# A minibinder against an NlpC/P60 domain protein

The starting design is a 76-residue helical minibinder that rests against loops and strands of its target, an NlpC/P60 domain-containing protein from Lactobacillales.

Target sequence: MFRKRSFLYLLAALYTVAALAFPAQAIHAKGKGTIASIPASDQNAHLPFKTATTKRQAILTTANDLIGIPYVWGGNDLSGFDCSGFIEYIFKSNGLYMPRTTNQQQYFGQPVDLNNVQPGDLYFFEEDNQVYHVALALEDGYYLHAPSPGKAVSYGHVGRFAPQFANRVINDL

Starting binder: MNFSKEEKLVIAELMVEFLMEYGAEAASSEEGKKEFAEIVREEGGVDISDEDVEKLFKLYRKHPPHFFYKMGLKPQ

Folding the sequences together gives this model.
């Protein structure tokens, strides 16, 4: 097998990032913040993790604050994310479990019909029985993701690039 | 484009490095694509045409995660 320079570079960048990494709870990425158009309607914003609505709000707020952070192959912290590293980080930052890899994440949670997806669900992109990408669902077919090298955490839409299935990963207690 | 599985992987790995260094906009410029072609030829040892580079960047921009998957790279 041909030696991967990109892998060695990403490992070196990962080590550098790890030396500068901070606990997710201590770092508040700057950005648009919450979906500000909803703050008056969410009376549970001060009670994270109390209900599924509160957990979804916390996840969505964290994800929105990460818009613009670059894609880094193998990344899972504020120096850069890959697709599953972004998902892991936003859940871990909020005290919620999420597996590291896309292969693990595809089995996490419960299947949900694509027509019943809610904000905070995960979209999975699959071809030839291989999941190759994951995104955080938003409203109206929008999603947030770390898309690829050369890009940053940003919006996508199912109409432009459609997922194949979805999982509900946030449940009421 | 007629690249072997091994050649696709070389191109993809070099494209990751190139995109990470310059970002998608600069890398996709006419100067960026020209530089990338030279990198693939000189460092990758893959005989790539300017037309093939143009096609690669079009595919990348259309569906970036899917492009890398088809080239043999899958994120964790």
């Amino acid at each position: 097998m041909f030696r991967k320079r990109s892998f060695l570079y990403l490992l070196a960048a990962l080590y550098t990032v790890a030396a500068l990494a901070f606990p997710a709870q201590a770092i508040h990425a700057k950005g648009k913040g919450t979906i500000a158009s909803i703050p008056a309607s969410d009376q549970n914003a001060h009670l994270p993790f109390k209900t599924a609505t509160t957990k979804r709000q916390a996840i969505l707020t964290t994800a929105n604050d990460l818009i613009g952070i670059p894609y880094v192959w193998g990344g899972n912290d504020l120096s850069g994310f890959d697709c599953s590293g972004f998902i892991e980080y936003i859940f871990k930052s909020n005290g919620l479990y999420m597996p590291r890899t896309t292969n693990q994440q595809q089995y996490f949670g419960q299947p949900v019909d694509l027509n019943n997806v809610q904000p905070g669900d995960l979209y999975f992109f699959e071809e030839d029985n291989q999941v190759y990408h994951v995104a955080l669902a938003l409203e109206d077919g929008y999603y947030l993701h770390a898309p690829s090298p050369g890009k940053a955490v940003s919006y996508g839409h199912v109409g432009r690039f459609a997922p194949q299935f979805a999982n509900r990963v946030i449940n009421d207690l | 484009m007629n690249f072997s599985k091994e050649e696709k992987l070389v191109i993809a790995e070099l494209m990751v490095e190139f995109l990470m260094e310059y970002g998608a906009e600069a890398a996709s410029s006419e100067e960026g694509k020209k530089e990338f072609a030279e990198i693939v030829r000189e460092e990758g040892g893959v005989d790539i045409s300017d037309e093939d580079v143009e096609k690669l960047f079009k595919l990348y921009r259309k569906h970036p995660p899917h492009f890398f998957y088809k080239m043999g790279l899958k994120p964790q």

The binder's helix 1 lies against target Val72, Trp73 and Pro149, while helix 5 and its flanking loops reach target Glu127, Tyr132 and Phe161. Below, residues belong to the binder unless marked as the target's.

All structures are computed, and each effect reflects a prediction model's rating of the interface rather than a measurement. Every round mutates the best design so far, the incumbent, and is judged against it.

## Helix 5 and helices 1 and 2

Q: What does Pro65→Met + His66→Tyr do at the entrance to helix 5?

A: The variant is a comparable predicted binder, so the starting design stays. Pro65 sits against target Tyr132, His133 and Pro147, and His66 hydrogen-bonds to target Glu127. The variant cannot be placed reliably, so its contacts are unknown.

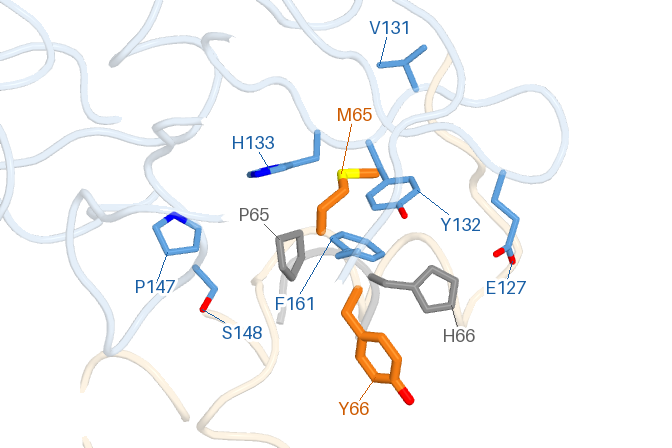
Pro65→Met + His66→Tyr is overlaid near target Glu127, Tyr132 and His133, with old side chains gray, new ones orange and target residues blue. Each close-up shows one of several predicted models, with close polar atoms joined by dashes; the text follows the consensus of the predictions, so the two can differ.

Q: How does Glu17→Phe + Ala24→Arg, in helices 1 and 2, fare?

A: It is a poorer predicted binder. Glu17 has no lasting target contact, but Ala24 forms a backbone hydrogen bond with target Gly150. Arginine may be too bulky there, though the pose is uncertain and either mutation could be responsible.

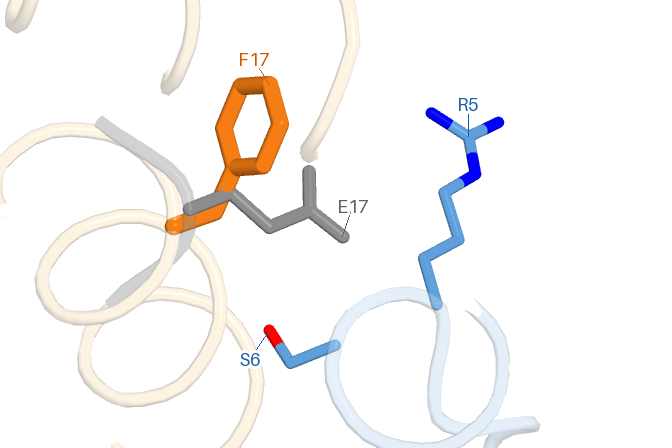
Glu17→Phe is overlaid near target Arg5 and Ser6.

Q: What about Leu14→Gly in helix 1?

A: This too is a poorer predicted binder, with an uncertain pose. Leu14 does not steadily touch the target, so contacts offer no explanation. Flexible glycine may destabilize the helix.

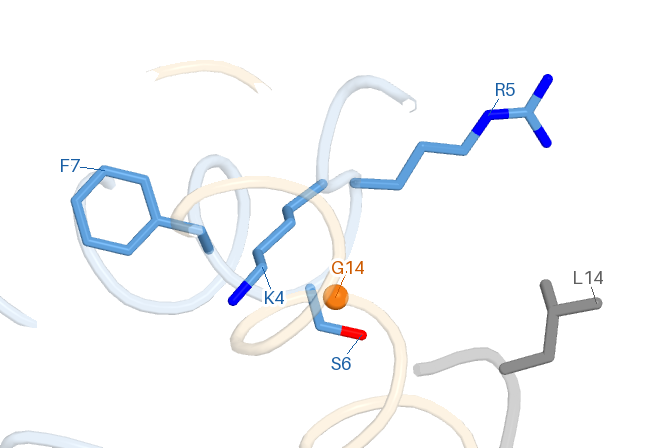
Leu14→Gly is overlaid near target Lys4, Arg5, Ser6 and Phe7.

Q: What follows from Lys70→His + Pro75→Leu, in helix 5 and the tail?

A: The result is a poorer predicted binder. Lys70 forms a salt bridge with target Glu127, and Pro75 touches target Cys83. Histidine, shorter and mostly neutral, probably cannot keep that bridge, but the new pose is unresolved and neither mutation is tested alone.

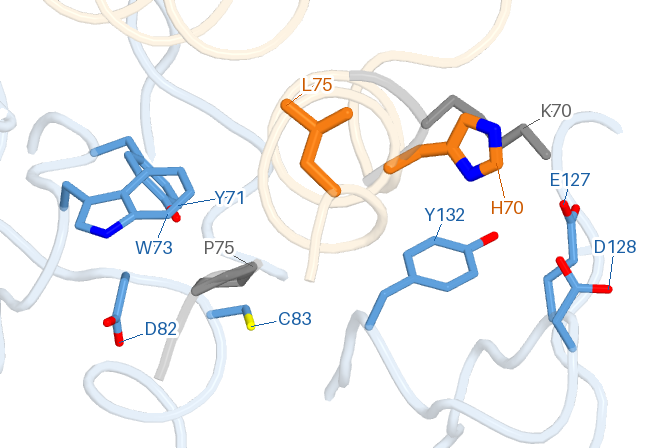
Lys70→His + Pro75→Leu is overlaid near target Cys83, Glu127 and Tyr132.

Q: Where does Met20→Gln + Ala24→Ser, in helices 1 and 2, lead?

A: It gives a better predicted binder, which becomes the incumbent. Met20 lies against target Val72 and Pro149, whereas Gln20 hydrogen-bonds to the backbone of target Trp73. Ser24 keeps alanine's contacts with target Gly150. The binder shifts, and Lys74 loses its hydrogen bond to target Gln130. Pairing an amide with the target's loop backbone plausibly helps, though this round does not isolate it.

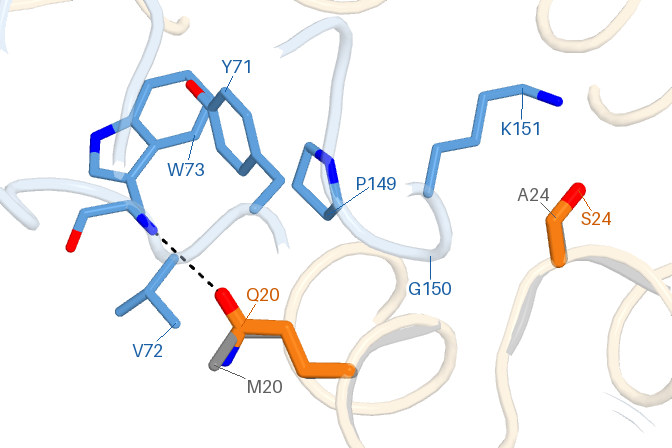
Met20→Gln + Ala24→Ser appears with target Val72, Trp73, Pro149 and Gly150.

## Around target Gly150 and Phe161

Q: What happens with Glu25→Leu + His63→Tyr, in helix 2 and the loop before helix 5?

A: The pair makes a far poorer predicted binder. Glu25 has no stable target partner, while His63 leans on target Phe161. The larger tyrosine might crowd that spot, but without a dependable pose the cause stays open.

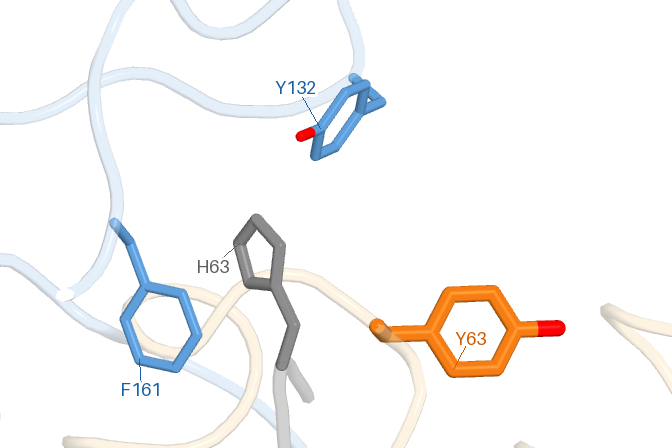
His63→Tyr is overlaid near target Tyr132 and Phe161.

Q: How does helix 1 take Leu19→Lys?

A: The variant is a far poorer predicted binder and cannot be positioned with confidence. Leu19 covers target Pro149 and Gly150, which offer no counter-charge, so burying lysine there is probably costly.

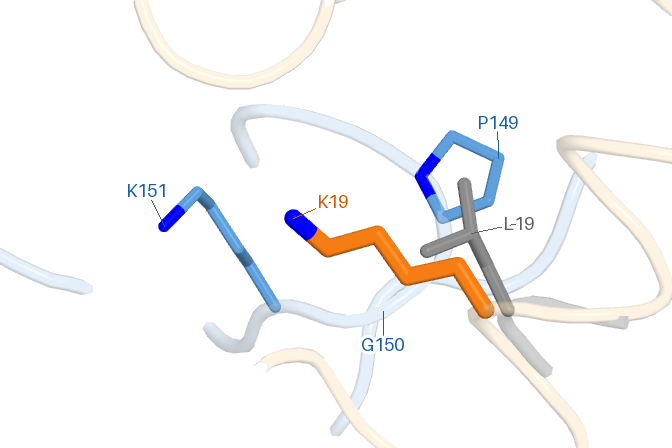
Leu19→Lys is overlaid near target Pro149, Gly150 and Lys151.

Q: What is the effect of Glu21→Lys + Ser24→Gly, in helices 1 and 2?

A: It yields a poorer predicted binder. Neither residue at 21 holds a target contact. Gly24 keeps the backbone hydrogen bond to target Gly150 but loses the packing against it. That loss, a looser helix or the charge reversal could each contribute.

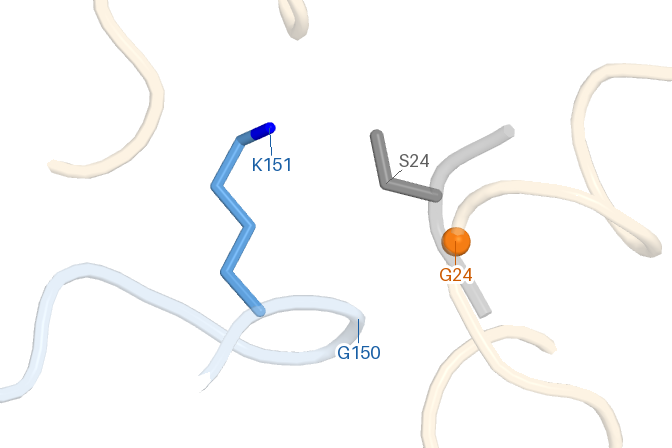
Ser24→Gly is shown beside target Gly150 and Lys151.

Q: And Ser24→Ala + His63→Asn, in helix 2 and the loop before helix 5?

A: This is a far better predicted binder, and both mutations are carried forward. The contacts do not explain why: position 24 still bonds to and touches target Gly150, and position 63 still meets target Phe161. Alanine may steady the helix, or asparagine may suit the loop's turn.

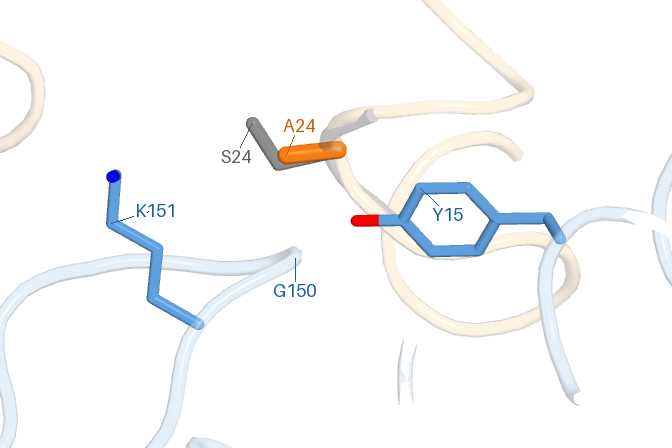
Ser24→Ala is shown with target Tyr15, Gly150 and Lys151.

## Helices 3 and 4

Q: What does Glu42→Lys do in helix 3?

A: It is about an equal predicted binder, and the incumbent stays. Glu42 only grazes target Lys4, and Lys42 finds no regular partner as the pose moves. Charge at this fringe seems to matter little.

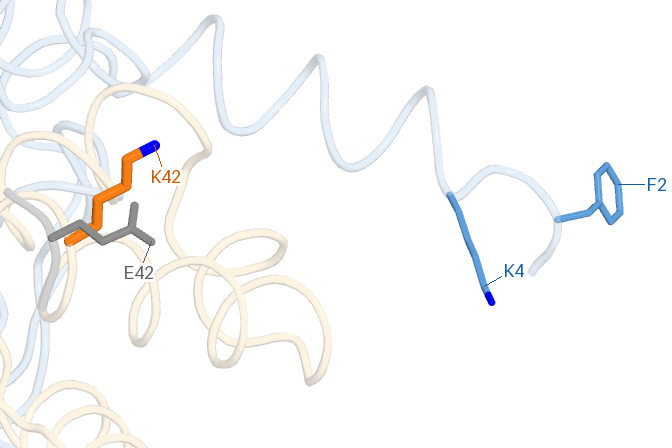
Glu42→Lys appears near target Phe2 and Lys4.

Q: How does Tyr60→Asn in helix 4 compare?

A: It is a far poorer predicted binder. Tyr60 hydrogen-bonds to the backbone of target Pro149, which the shorter asparagine does not reach. The binder moves, Val16 and Leu19 come off that proline, and Gln20 loses its bond to target Trp73. Tyrosine thus appears to hold helix 1 in register too.

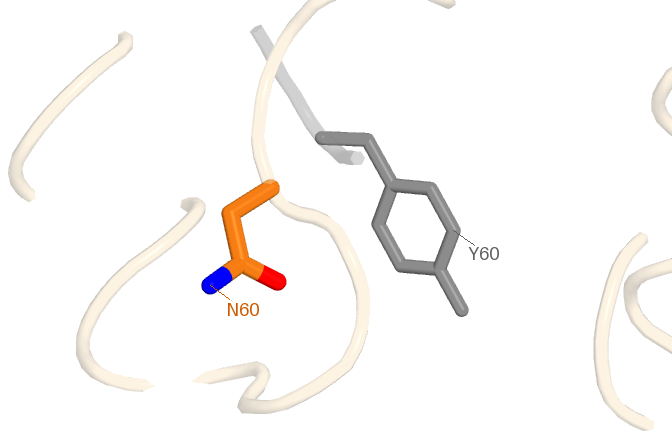
Tyr60→Asn is shown with no target residue near enough to draw.

## The binder's loops

Q: What comes of Gly23→Met, between helices 1 and 2?

A: A far poorer predicted binder results, with no reliable placement. Gly23 only brushes target Gly150, so lost contact explains little. The turn may need backbone angles that glycine adopts most easily, or may lack room for a side chain.

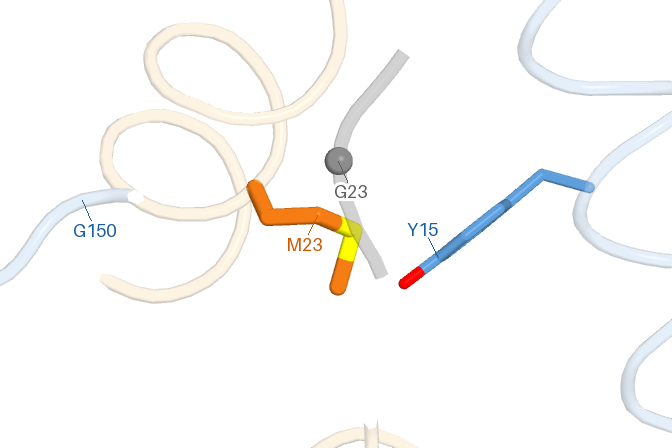
Gly23→Met appears near target Tyr15 and Gly150.

Q: What does Leu73→Phe change, just after helix 5?

A: It makes a poorer predicted binder. Both side chains rest on target Trp73, but with phenylalanine the binder shifts and Gln20 loses contact with target Pro149. The rigid ring may fit only at the expense of packing elsewhere.

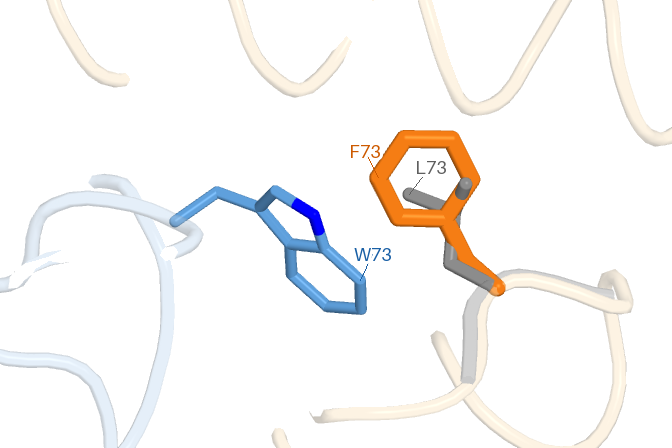
Leu73→Phe is shown against target Trp73.

Q: How does the loop pair Gly23→Val + Pro64→Ser perform?

A: It is a far poorer predicted binder whose pose is unclear. In the incumbent, Gly23 skims target Gly150 and Pro64 lies against target Lys151. The result again fits a need for glycine at 23, although losing proline's rigidity may also hurt.

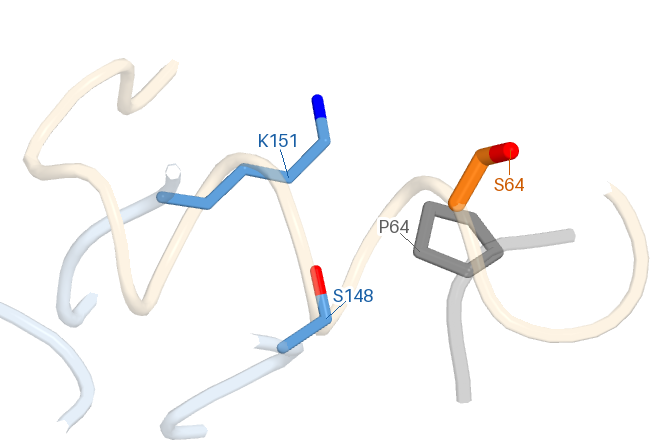
Pro64→Ser is overlaid near target Ser148 and Lys151.

Q: What does Pro65→Met do by itself, just before helix 5?

A: It produces a far better predicted binder and the new incumbent. Met65 gives up proline's contact with target Tyr132, keeps target His133 and Pro147, and adds target Phe125, His145 and Phe161. The backbone of Pro64 also gains a hydrogen bond to target Ser148. Long, flexible methionine seems to fill a ring-lined pocket that proline cannot. In the first round, Tyr66 may have masked this benefit, though positions 20 and 63 also differed.

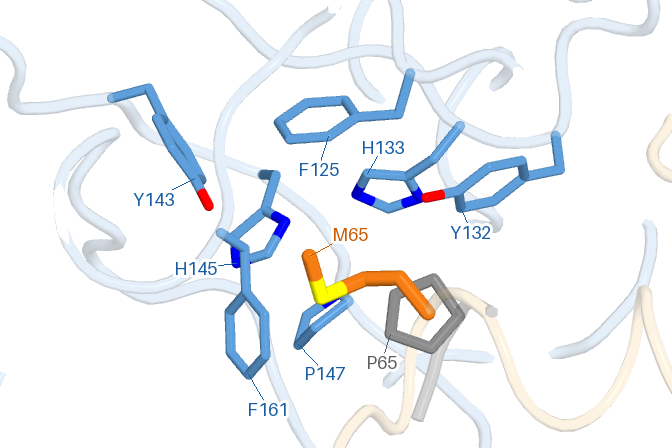
Pro65→Met is shown among target Phe125, His133, His145, Pro147 and Phe161.

## The interface as a whole

The best design carries Met20→Gln + His63→Asn + Pro65→Met, with position 24 back at alanine. It is a far better predicted binder than the start, and its interface is modelled with confidence.

Final binder: MNFSKEEKLVIAELMVEFLQEYGAEAASSEEGKKEFAEIVREEGGVDISDEDVEKLFKLYRKNPMHFFYKMGLKPQ

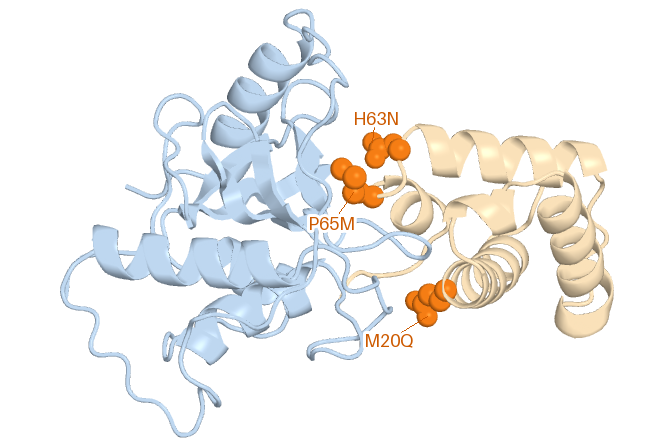
The final complex shows the target in pale blue, the binder in pale orange and the side chains that differ from the start as orange spheres.

Around target Pro149 and Gly150, the predictions favor nonpolar Val16 and Leu19, a small alanine at 24, and Tyr60, long enough to hydrogen-bond to the backbone. At target Trp73 they favor leucine over phenylalanine at binder position 73, and in the pocket by target Phe125 and His145, methionine over proline at 65. Polar Gln20 and Asn63 belong to the favored combination, though neither is tested alone. His66, Tyr69 and positively charged Lys70 supply polar partners for target Glu127.

The predictions disfavor a positive charge at 19, a short side chain at 60, glycine at 14 and bulky replacements for Gly23. Paired mutations also caution, less firmly, against arginine or glycine at 24, tyrosine at 63 and giving up Lys70.